# Shaping an antibody against a Morganella ANR regulator

The target is an ANR family transcriptional regulator from Morganella, or possibly one domain of it. The binding site is mostly helical, mixing hydrophobic and charged side chains, and extends to a loop and the N-terminus.

Target sequence: MSFKNVATNAAQAERDGHYKEAGRLWMEASFVAKKTENQRWVKCRAEFCAKAAGGRYVPVVSGAV

Starting antibody Fv: VH: EVQLVESGGGLVQPGGSLRLSCAASGYTSGFSLMNWVRQAPGKGLEWVGWIKPKDGGTTYAADFKRRFTFSLDTSKSTAYLQMNSLRAEDTAVYYCAKFSLDEDDVLSMAWVWGQGTLVTVSS VL: DIQLTQSPSSLSASVGDRVTITCSASQDILKWLNWYQQKPGKAPKVLIYFANRLQSGVPSRFSGSGSGTDFTLTISSLQPEDFATYYCQQLYSSSWTFGQGTKVEIK

Backbone model:
């Protein structure tokens, strides 16, 4: 599955609030990404989803997504 | 529990070819990458690359991209490393190592290493 | 490629000593760094993943710290079975790399 497909699925799961699934998909995407700029932001999404899946993180949406 | 067994190592002449096998047994699910890592005698670890079992996707370290090829036989749960145009500096223990993501902890990673197989490239 | 430089390359220590090994990355890798232990004739064994998370079954005397470019592996009280070579590895980029290794010997 290509990076674009995995990242699209990760983003959808995150929008749906399925943070454990989204985090796993972001992790997968991070290991198949080729471009440097994709590496950092995908890894940041995985870390965010890990915190949100733990139930202790309240997302602050600035509208800058 | 996943177990990995490498085979196919041995003595080969410079310029020759050799195919290593990594047979996997036990439970496998979710995202994983089958890695090859080598270690020359008395030296450190060197990442060769990985193959993704689910779809055959590959990534190679730049030094190996031209001479080394990964493949799979999913019916035998076996990954292969084809090495061509071998040189003396390719003498090393070759490990396969399975990287997997944990289903219960997003950031948790699991590694299983094989025992390694020795490749000696010498006249 | 991201270069990892370990320090020291080797050290001698006594049982019970606190041992500290560093790993410096040539660029920011966040916390995407693992530590491995390798004994002679054996495959490497992961000790620490994601900079500071202890692998299951690894003794609590091992700990990891750091983020960005500077990382540390600490053994709080060295034991006889801790003779080994230790490697750091970055998993941040698509081209994974290892440090050159640190050999720990008993005096």
């Amino acid at each position: 599955m290509s990076f674009k497909n995995v990242a699209t699925n990760a983003a959808q799961a995150e929008r749906d609030g399925h943070y454990k699934e989204a985090g796993r998909l972001w992790m997968e995407a991070s290991f198949v990404a080729k471009k440097t700029e994709n590496q950092r932001w995908v890894k940041c999404r995985a870390e965010f989803c890990a915190k949100a899946a733990g139930g202790r993180y309240v997302p602050v949406v600035s509208g800058a997504v | 529990e996943v177990q990995l067994v490498e085979s196919g190592g041995g003595l080969v002449q410079p310029g020759g070819s050799l195919r290593l096998s990594c047979a996997a047994s036990g439970y496998t699910s979710g995202f994983s990458l089958m890695n090859w890592v080598r270690q020359a005698p008395g030296k450190g670890l060197e990442w060769v690359g990985w193959i993704k079992p689910k779809d055959g996707g590959t990534t190679y370290a730049a030094d190996f991209k031209r001479r080394f090829t990964f493949s799979l036989d999913t019916s035998k749960s076996t990954a292969y490393l084809q090495m061509n145009s071998l040189r003396a500096e390719d003498t090393a223990v070759y490990y396969c190592a399975k990287f997997s993501l944990d289903e219960d902890d997003v950031l948790s990673m699991a590694w299983v290493w094989g025992q390694g197989t020795l490749v000696t490239v010498s006249s | 490629d991201i270069q990892l430089t370990q320090s020291p390359s080797s050290l001698s220590a006594s049982v019970g000593d606190r041992v500290t090994i560093t790993c410096s990355a040539s660029q920011d890798i966040l916390k995407w760094l693992n530590w491995y232990q390798q004994k002679p004739g054996k495959a490497p064994k992961v000790l620490i993943y994601f900079a500071n998370r202890l692998q299951s079954g690894v003794p609590s005397r091992f700990s990891g710290s750091g983020s960005g470019t500077d990382f540390t592996l600490t053994i709080s009280s060295l034991q006889p079975e801790d003779f080994a070579t230790y490697y750091c590895q970055q998993l941040y980029s698509s081209s994974w790399t290892f440090g050159q290794g640190t050999k720990v010997e008993i005096k």

Nothing here rests on binding measurements; every structure and outcome is a prediction. Antibody residues are marked heavy or light and numbered sequentially along each chain. Each round starts from the running best and is compared with it.

## The heavy-chain loops

What does heavy F31Y do in CDR-H1, where phenylalanine rests against target Glu28, Phe31 and Val32? The swap is predicted to be harmless, but brings no gain and is not kept. Tyrosine loses target Val32, and other contacts rearrange, apparently with little net effect.

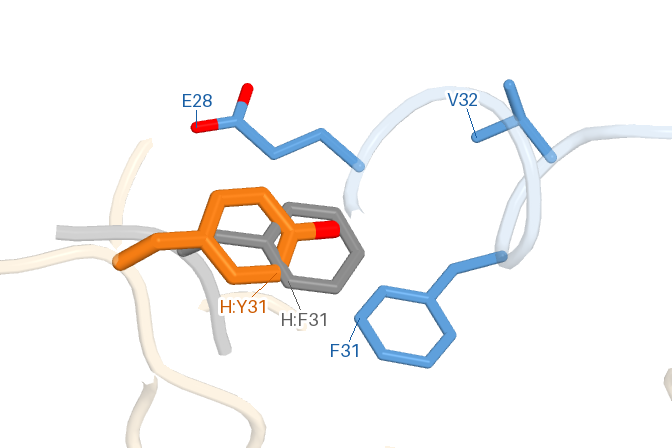
Heavy F31Y is shown with the old side chain gray, the new one orange, and target Glu28, Phe31 and Val32 blue. Each close-up shows one of several predicted models, with close polar atoms joined by dashes; the discussion ignores those that don't recur across predictions.

How do heavy V106T and L107I fare in CDR-H3, where valine touches target Lys20, Gly23 and Ala50, and leucine touches target Met27 and Ala50? Together they are predicted to be harmful. Isoleucine keeps its partners, but threonine loses target Ala50. A hydroxyl may suit this nonpolar spot poorly, though either swap could be responsible.

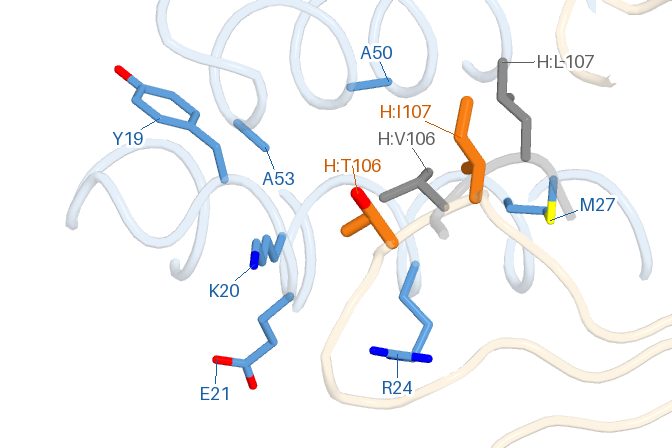
Heavy V106T and L107I appear with target Lys20, Arg24, Met27 and Ala50.

In CDR-H2, heavy Asp55 hydrogen-bonds to the backbone of target Met1, while heavy Phe99 in CDR-H3 meets target Phe31. What follows from heavy D55E with F99L? The pair is predicted to be harmless, and the starting design remains the running best. Glutamate only grazes target Met1, while leucine still reaches target Phe31, suggesting that this contact needs no aromatic ring.

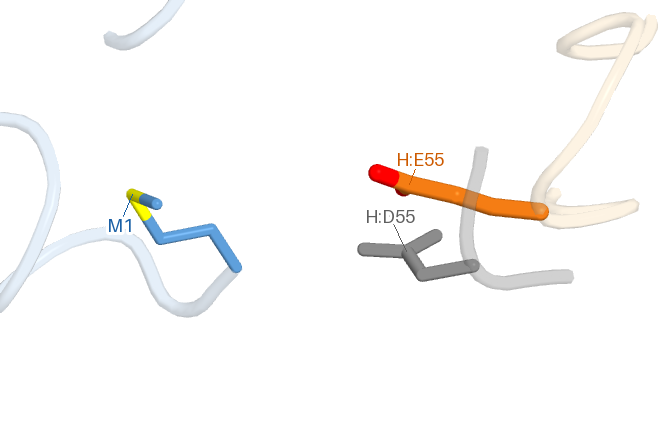
Heavy D55E is drawn beside target Met1.

What about heavy G57D, at a CDR-H2 glycine with no lasting target contact? It is predicted to stabilize the complex and joins the running best. Aspartate forms a salt bridge with target Lys34, and this added charge pairing probably explains the gain.

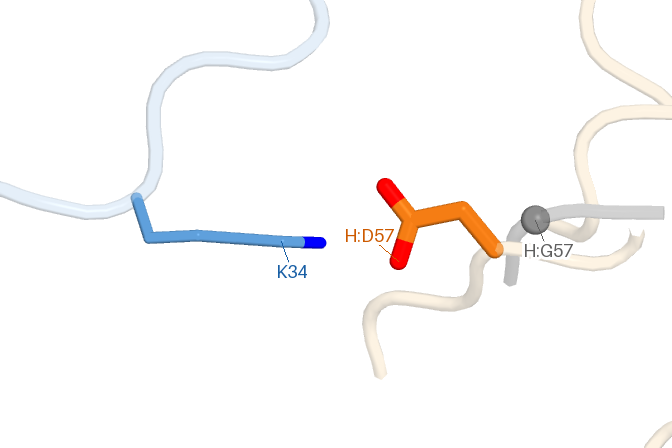
Heavy G57D is shown with target Lys34.

Heavy Lys52 in CDR-H2 also hydrogen-bonds to the backbone of target Met1. What if heavy K52R accompanies F99R, which replaces the ring against target Phe31? The combination is predicted to destabilize the complex. Heavy Arg52 keeps the hydrogen bond, and heavy Arg99 adds a salt bridge to target Glu28, but the bridge to target Lys34 disappears. That loss, or placing a charge among hydrophobic residues, may outweigh the new pairing.

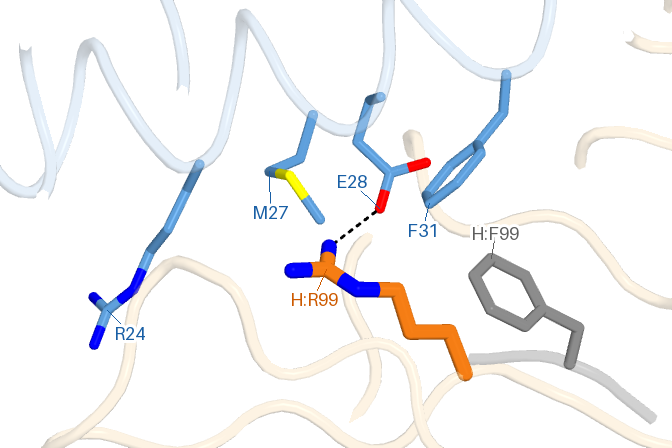
Heavy F99R appears among target Arg24, Met27, Glu28 and Phe31.

How does heavy F31H affect the CDR-H1 contact with target Glu28, Phe31 and Val32? This swap is predicted to be harmful. Histidine hydrogen-bonds to target Arg24 and Glu28 but leaves both hydrophobic partners, and the bridge to target Lys34 is lost. Since the tolerated tyrosine retains target Phe31, contact with that ring may matter more than added hydrogen bonds.

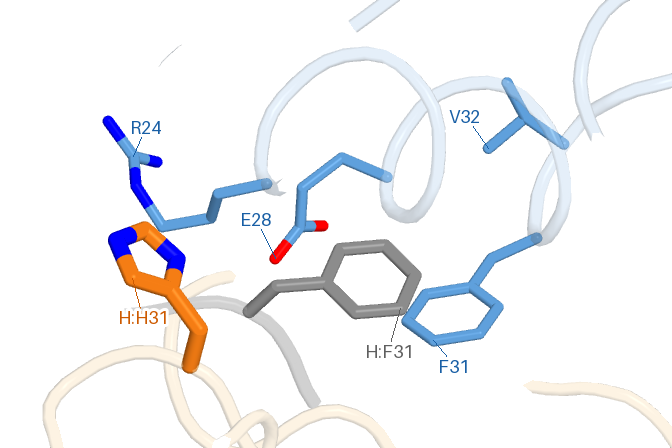
Heavy F31H is drawn with target Arg24, Glu28, Phe31 and Val32.

## Around target Phe31 and the neighboring helix

Light Tyr92 in CDR-L3 lies against target Arg40 and Lys43. What happens when light Y92N is combined with heavy F99L, beside target Phe31? The round is predicted to destabilize the complex. Asparagine preserves a backbone hydrogen bond to target Lys43 but loses the packing. Leucine keeps its partner and is tolerated in the earlier pairing, so the missing tyrosine ring is the likelier cause.

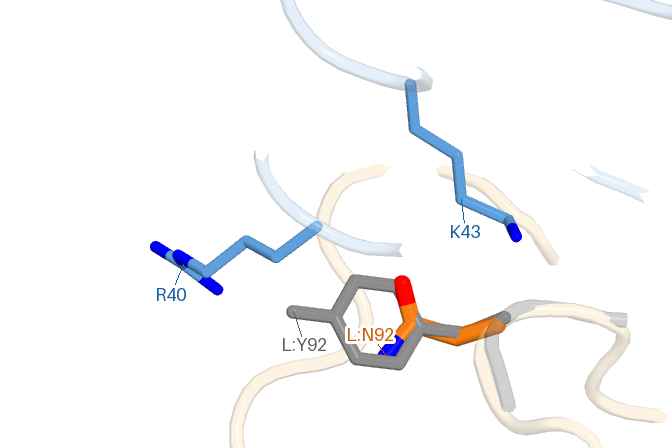
Light Y92N is shown beside target Arg40 and Lys43.

And if heavy F99L, at that same target Phe31 contact, comes with heavy K52N, replacing the lysine bonded to target Met1? This pair is predicted to be helpful, and both swaps enter the running best. Leucine maintains its contact, asparagine gives up the hydrogen bond and merely brushes target Val32, and light Tyr92 gains target Gln39. These contacts do not clearly explain the gain, and neither swap can be credited alone.

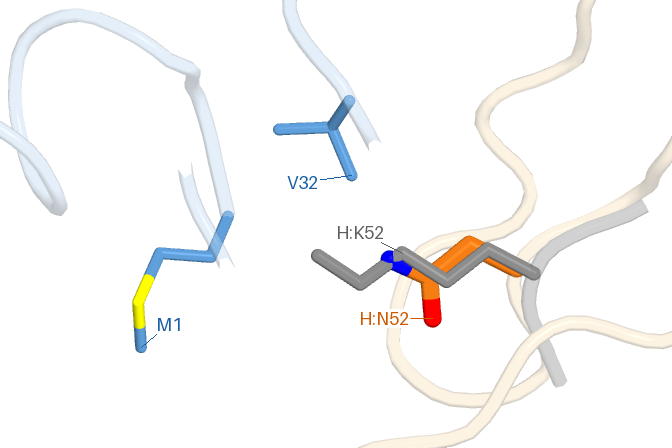
Heavy K52N appears with target Met1 and Val32.

Heavy Leu101 in CDR-H3 covers target Met27, Glu28 and Phe31, whereas light Ser93 in CDR-L3 skims target Gln39. What comes of heavy L101R with light S93G? They are predicted to be harmless but are not carried forward. Arginine makes only glancing contact with target Arg24 and Met27, and glycine remains marginal. Why the lost packing costs so little is unclear.

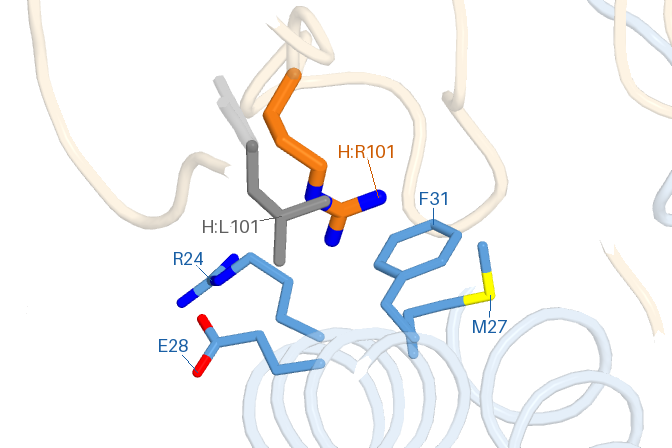
Heavy L101R is drawn with target Arg24, Met27, Glu28 and Phe31.

What if heavy F31Y, at the ring touching target Glu28, Phe31 and Val32, joins heavy L107W, at the leucine touching target Met27 and Ala50? The pair is predicted to be very harmful. Tyrosine again loses target Val32. Tryptophan adds target Ala46 and Glu47, while light Phe50 loses its contact with that glutamate. Crowding by tryptophan seems plausible, given that the tyrosine alone is tolerated in the starting design.

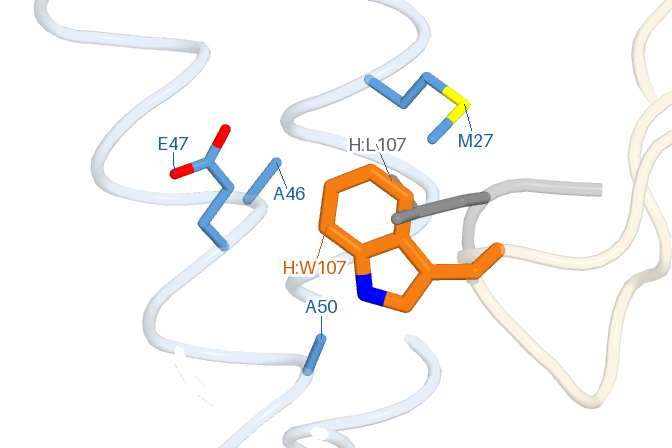
Heavy L107W appears among target Met27, Ala46, Glu47 and Ala50.

How does light S93R fare, replacing a serine that hardly reaches target Gln39? It is predicted to destabilize the complex greatly. Arginine settles against that glutamine, but the heavy chain loses packing on target Val32 and its bridge to target Lys34. An extra positive charge near this basic stretch of the target may disturb the fit.

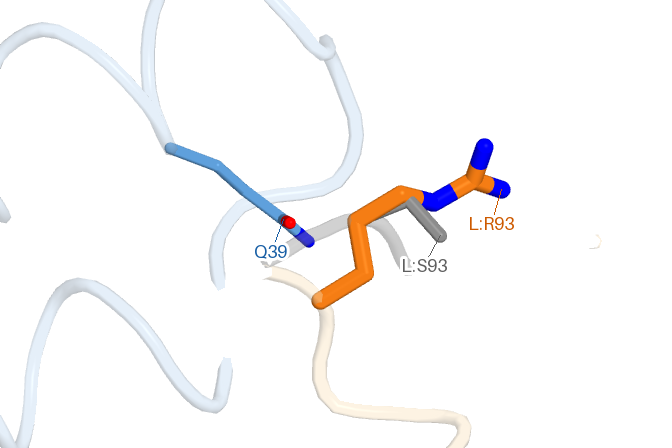
Light S93R is shown beside target Gln39.

What does heavy L107F do on its own, where leucine meets target Met27 and Ala50? The swap is predicted to be harmful. Phenylalanine keeps both partners and, like tryptophan, adds target Ala46 and Glu47. No lost contact explains the result, but the space may fit leucine better than a rigid ring.

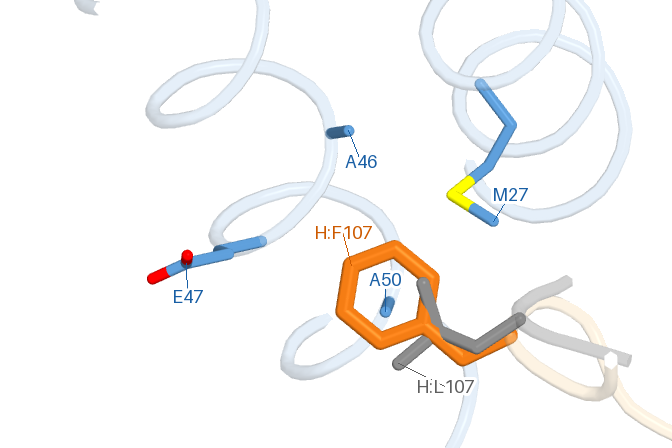
Heavy L107F is drawn with target Met27, Ala46, Glu47 and Ala50.

## The target's Lys34 loop and its flanks

What happens with heavy D57G, which returns the aspartate paired with target Lys34 to glycine? The reversal is predicted to be very harmful. Glycine finds no stable partner, heavy Thr58 loses its backbone hydrogen bond to that lysine, and heavy Trp50 leaves target Val32. The salt bridge probably helps position this whole part of CDR-H2.

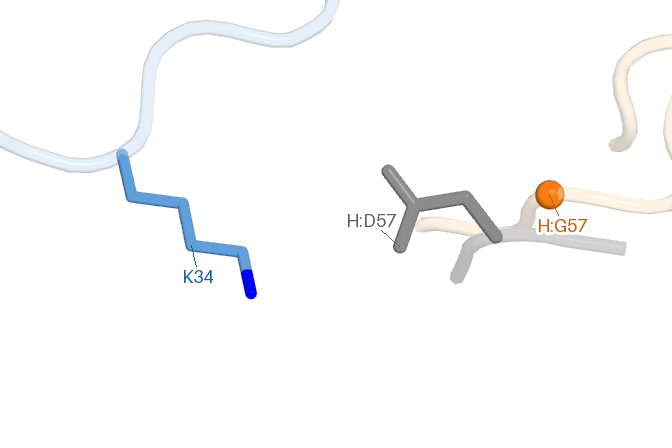
Heavy D57G appears with target Lys34.

Heavy Trp50 in CDR-H2 leans on target Val32, so what is the effect of heavy W50D? It is predicted to destabilize the complex severely. The antibody cannot be placed reliably, leaving its new contacts unknown. A small charged group is presumably a poor substitute for a broad ring against valine.

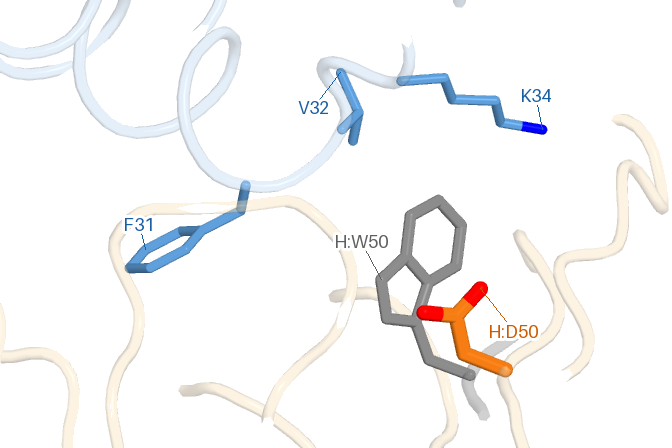
Heavy W50D is overlaid on the earlier design's pose, with target Phe31, Val32 and Lys34.

What about light Y92D, where tyrosine spans target Gln39, Arg40 and Lys43? This round is predicted to be very harmful. Aspartate gains a salt bridge to target Arg40 and keeps the backbone hydrogen bond, but packing on target Gln39 and Lys43 vanishes, as do heavy-chain contacts with target Val32. Together with the asparagine variant, this suggests that these long target side chains favor a broad ring to lie against.

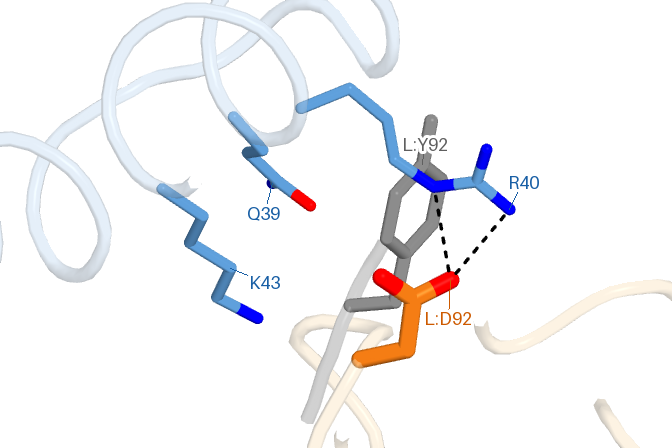
Light Y92D is drawn with target Gln39, Arg40 and Lys43.

Light Trp32 in CDR-L1 touches target Met27, Ser30, Phe31 and Lys43 and hydrogen-bonds to target Glu47. How does light W32D fare alongside heavy W50G, at the target Val32 contact? The two are predicted to destabilize the complex greatly, and no trustworthy binding arrangement emerges. Removing both rings probably strips away much hydrophobic packing, though their shares cannot be separated.

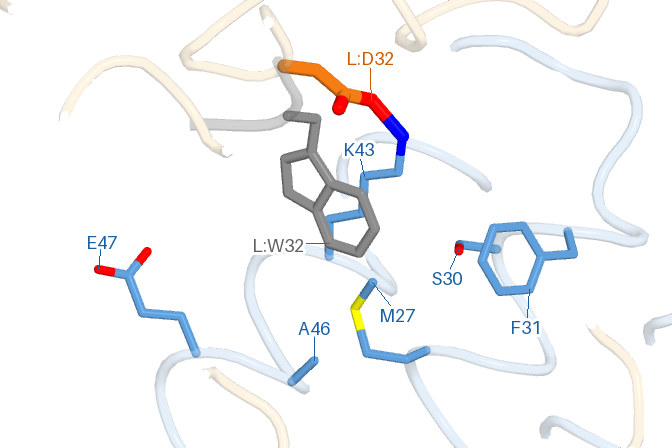
Light W32D appears with target Met27, Ser30, Phe31, Lys43 and Glu47.

What do heavy D57Y and L101V do, replacing the partner of target Lys34 and the leucine over target Met27, Glu28 and Phe31? They are predicted to be very harmful. The antibody shifts, tyrosine makes no lasting contact, and valine sits against target Arg24 and Met27. The lost salt bridge is a likely cause, as with glycine, although valine may contribute.

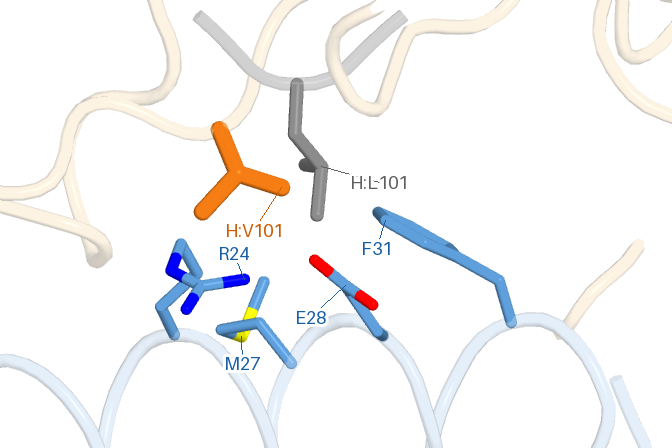
Heavy L101V is shown among target Arg24, Met27, Glu28 and Phe31.

What comes of light S94L, at a CDR-L3 serine resting on target Lys34? The swap is predicted to destabilize the complex. Leucine additionally reaches target Lys35 and Gln39, while light Tyr92 loses that glutamine. The larger, hydrophobic side chain may displace a useful contact in these polar surroundings.

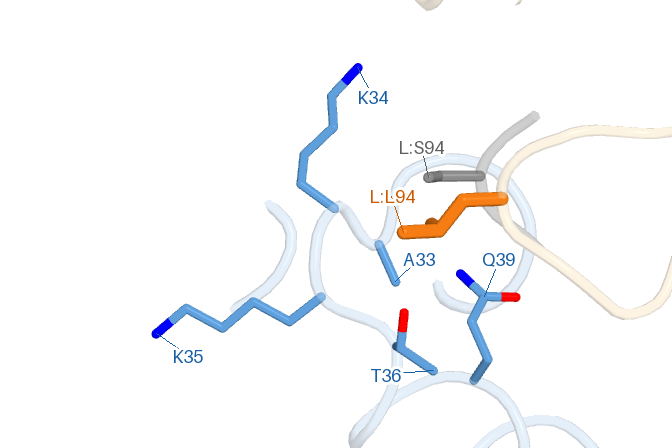
Light S94L is drawn beside target Lys34, Lys35 and Gln39.

## The whole interface

The overall best design carries heavy K52N, G57D and F99L. Together they are predicted to stabilize the complex greatly relative to the start, and the interface is modelled with confidence.

Final sequence: VH: EVQLVESGGGLVQPGGSLRLSCAASGYTSGFSLMNWVRQAPGKGLEWVGWINPKDGDTTYAADFKRRFTFSLDTSKSTAYLQMNSLRAEDTAVYYCAKLSLDEDDVLSMAWVWGQGTLVTVSS VL: DIQLTQSPSSLSASVGDRVTITCSASQDILKWLNWYQQKPGKAPKVLIYFANRLQSGVPSRFSGSGSGTDFTLTISSLQPEDFATYYCQQLYSSSWTFGQGTKVEIK

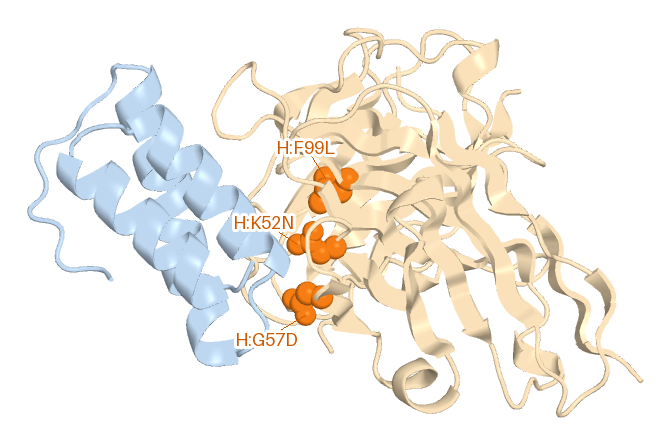
The whole complex shows the target in pale blue and the antibody in pale orange, with side chains changed from the start as orange spheres.

The predictions favor hydrophobic cover over target Met27, Phe31 and Val32, supplied by rings at heavy 31, heavy 50 and light 32, and by leucine at heavy 107. Around this patch, they favor aspartate at heavy 57 to pair with target Lys34, and tyrosine at light 92 against target Gln39, Arg40 and Lys43. Heavy Asn52 and Leu99 are favored as a pair, while heavy 101 appears more forgiving.

They also favor keeping light 93 and 94 small, avoiding aromatic bulk at heavy 107, and declining new salt bridges or hydrogen bonds that come at the expense of ring packing or the bridge to target Lys34.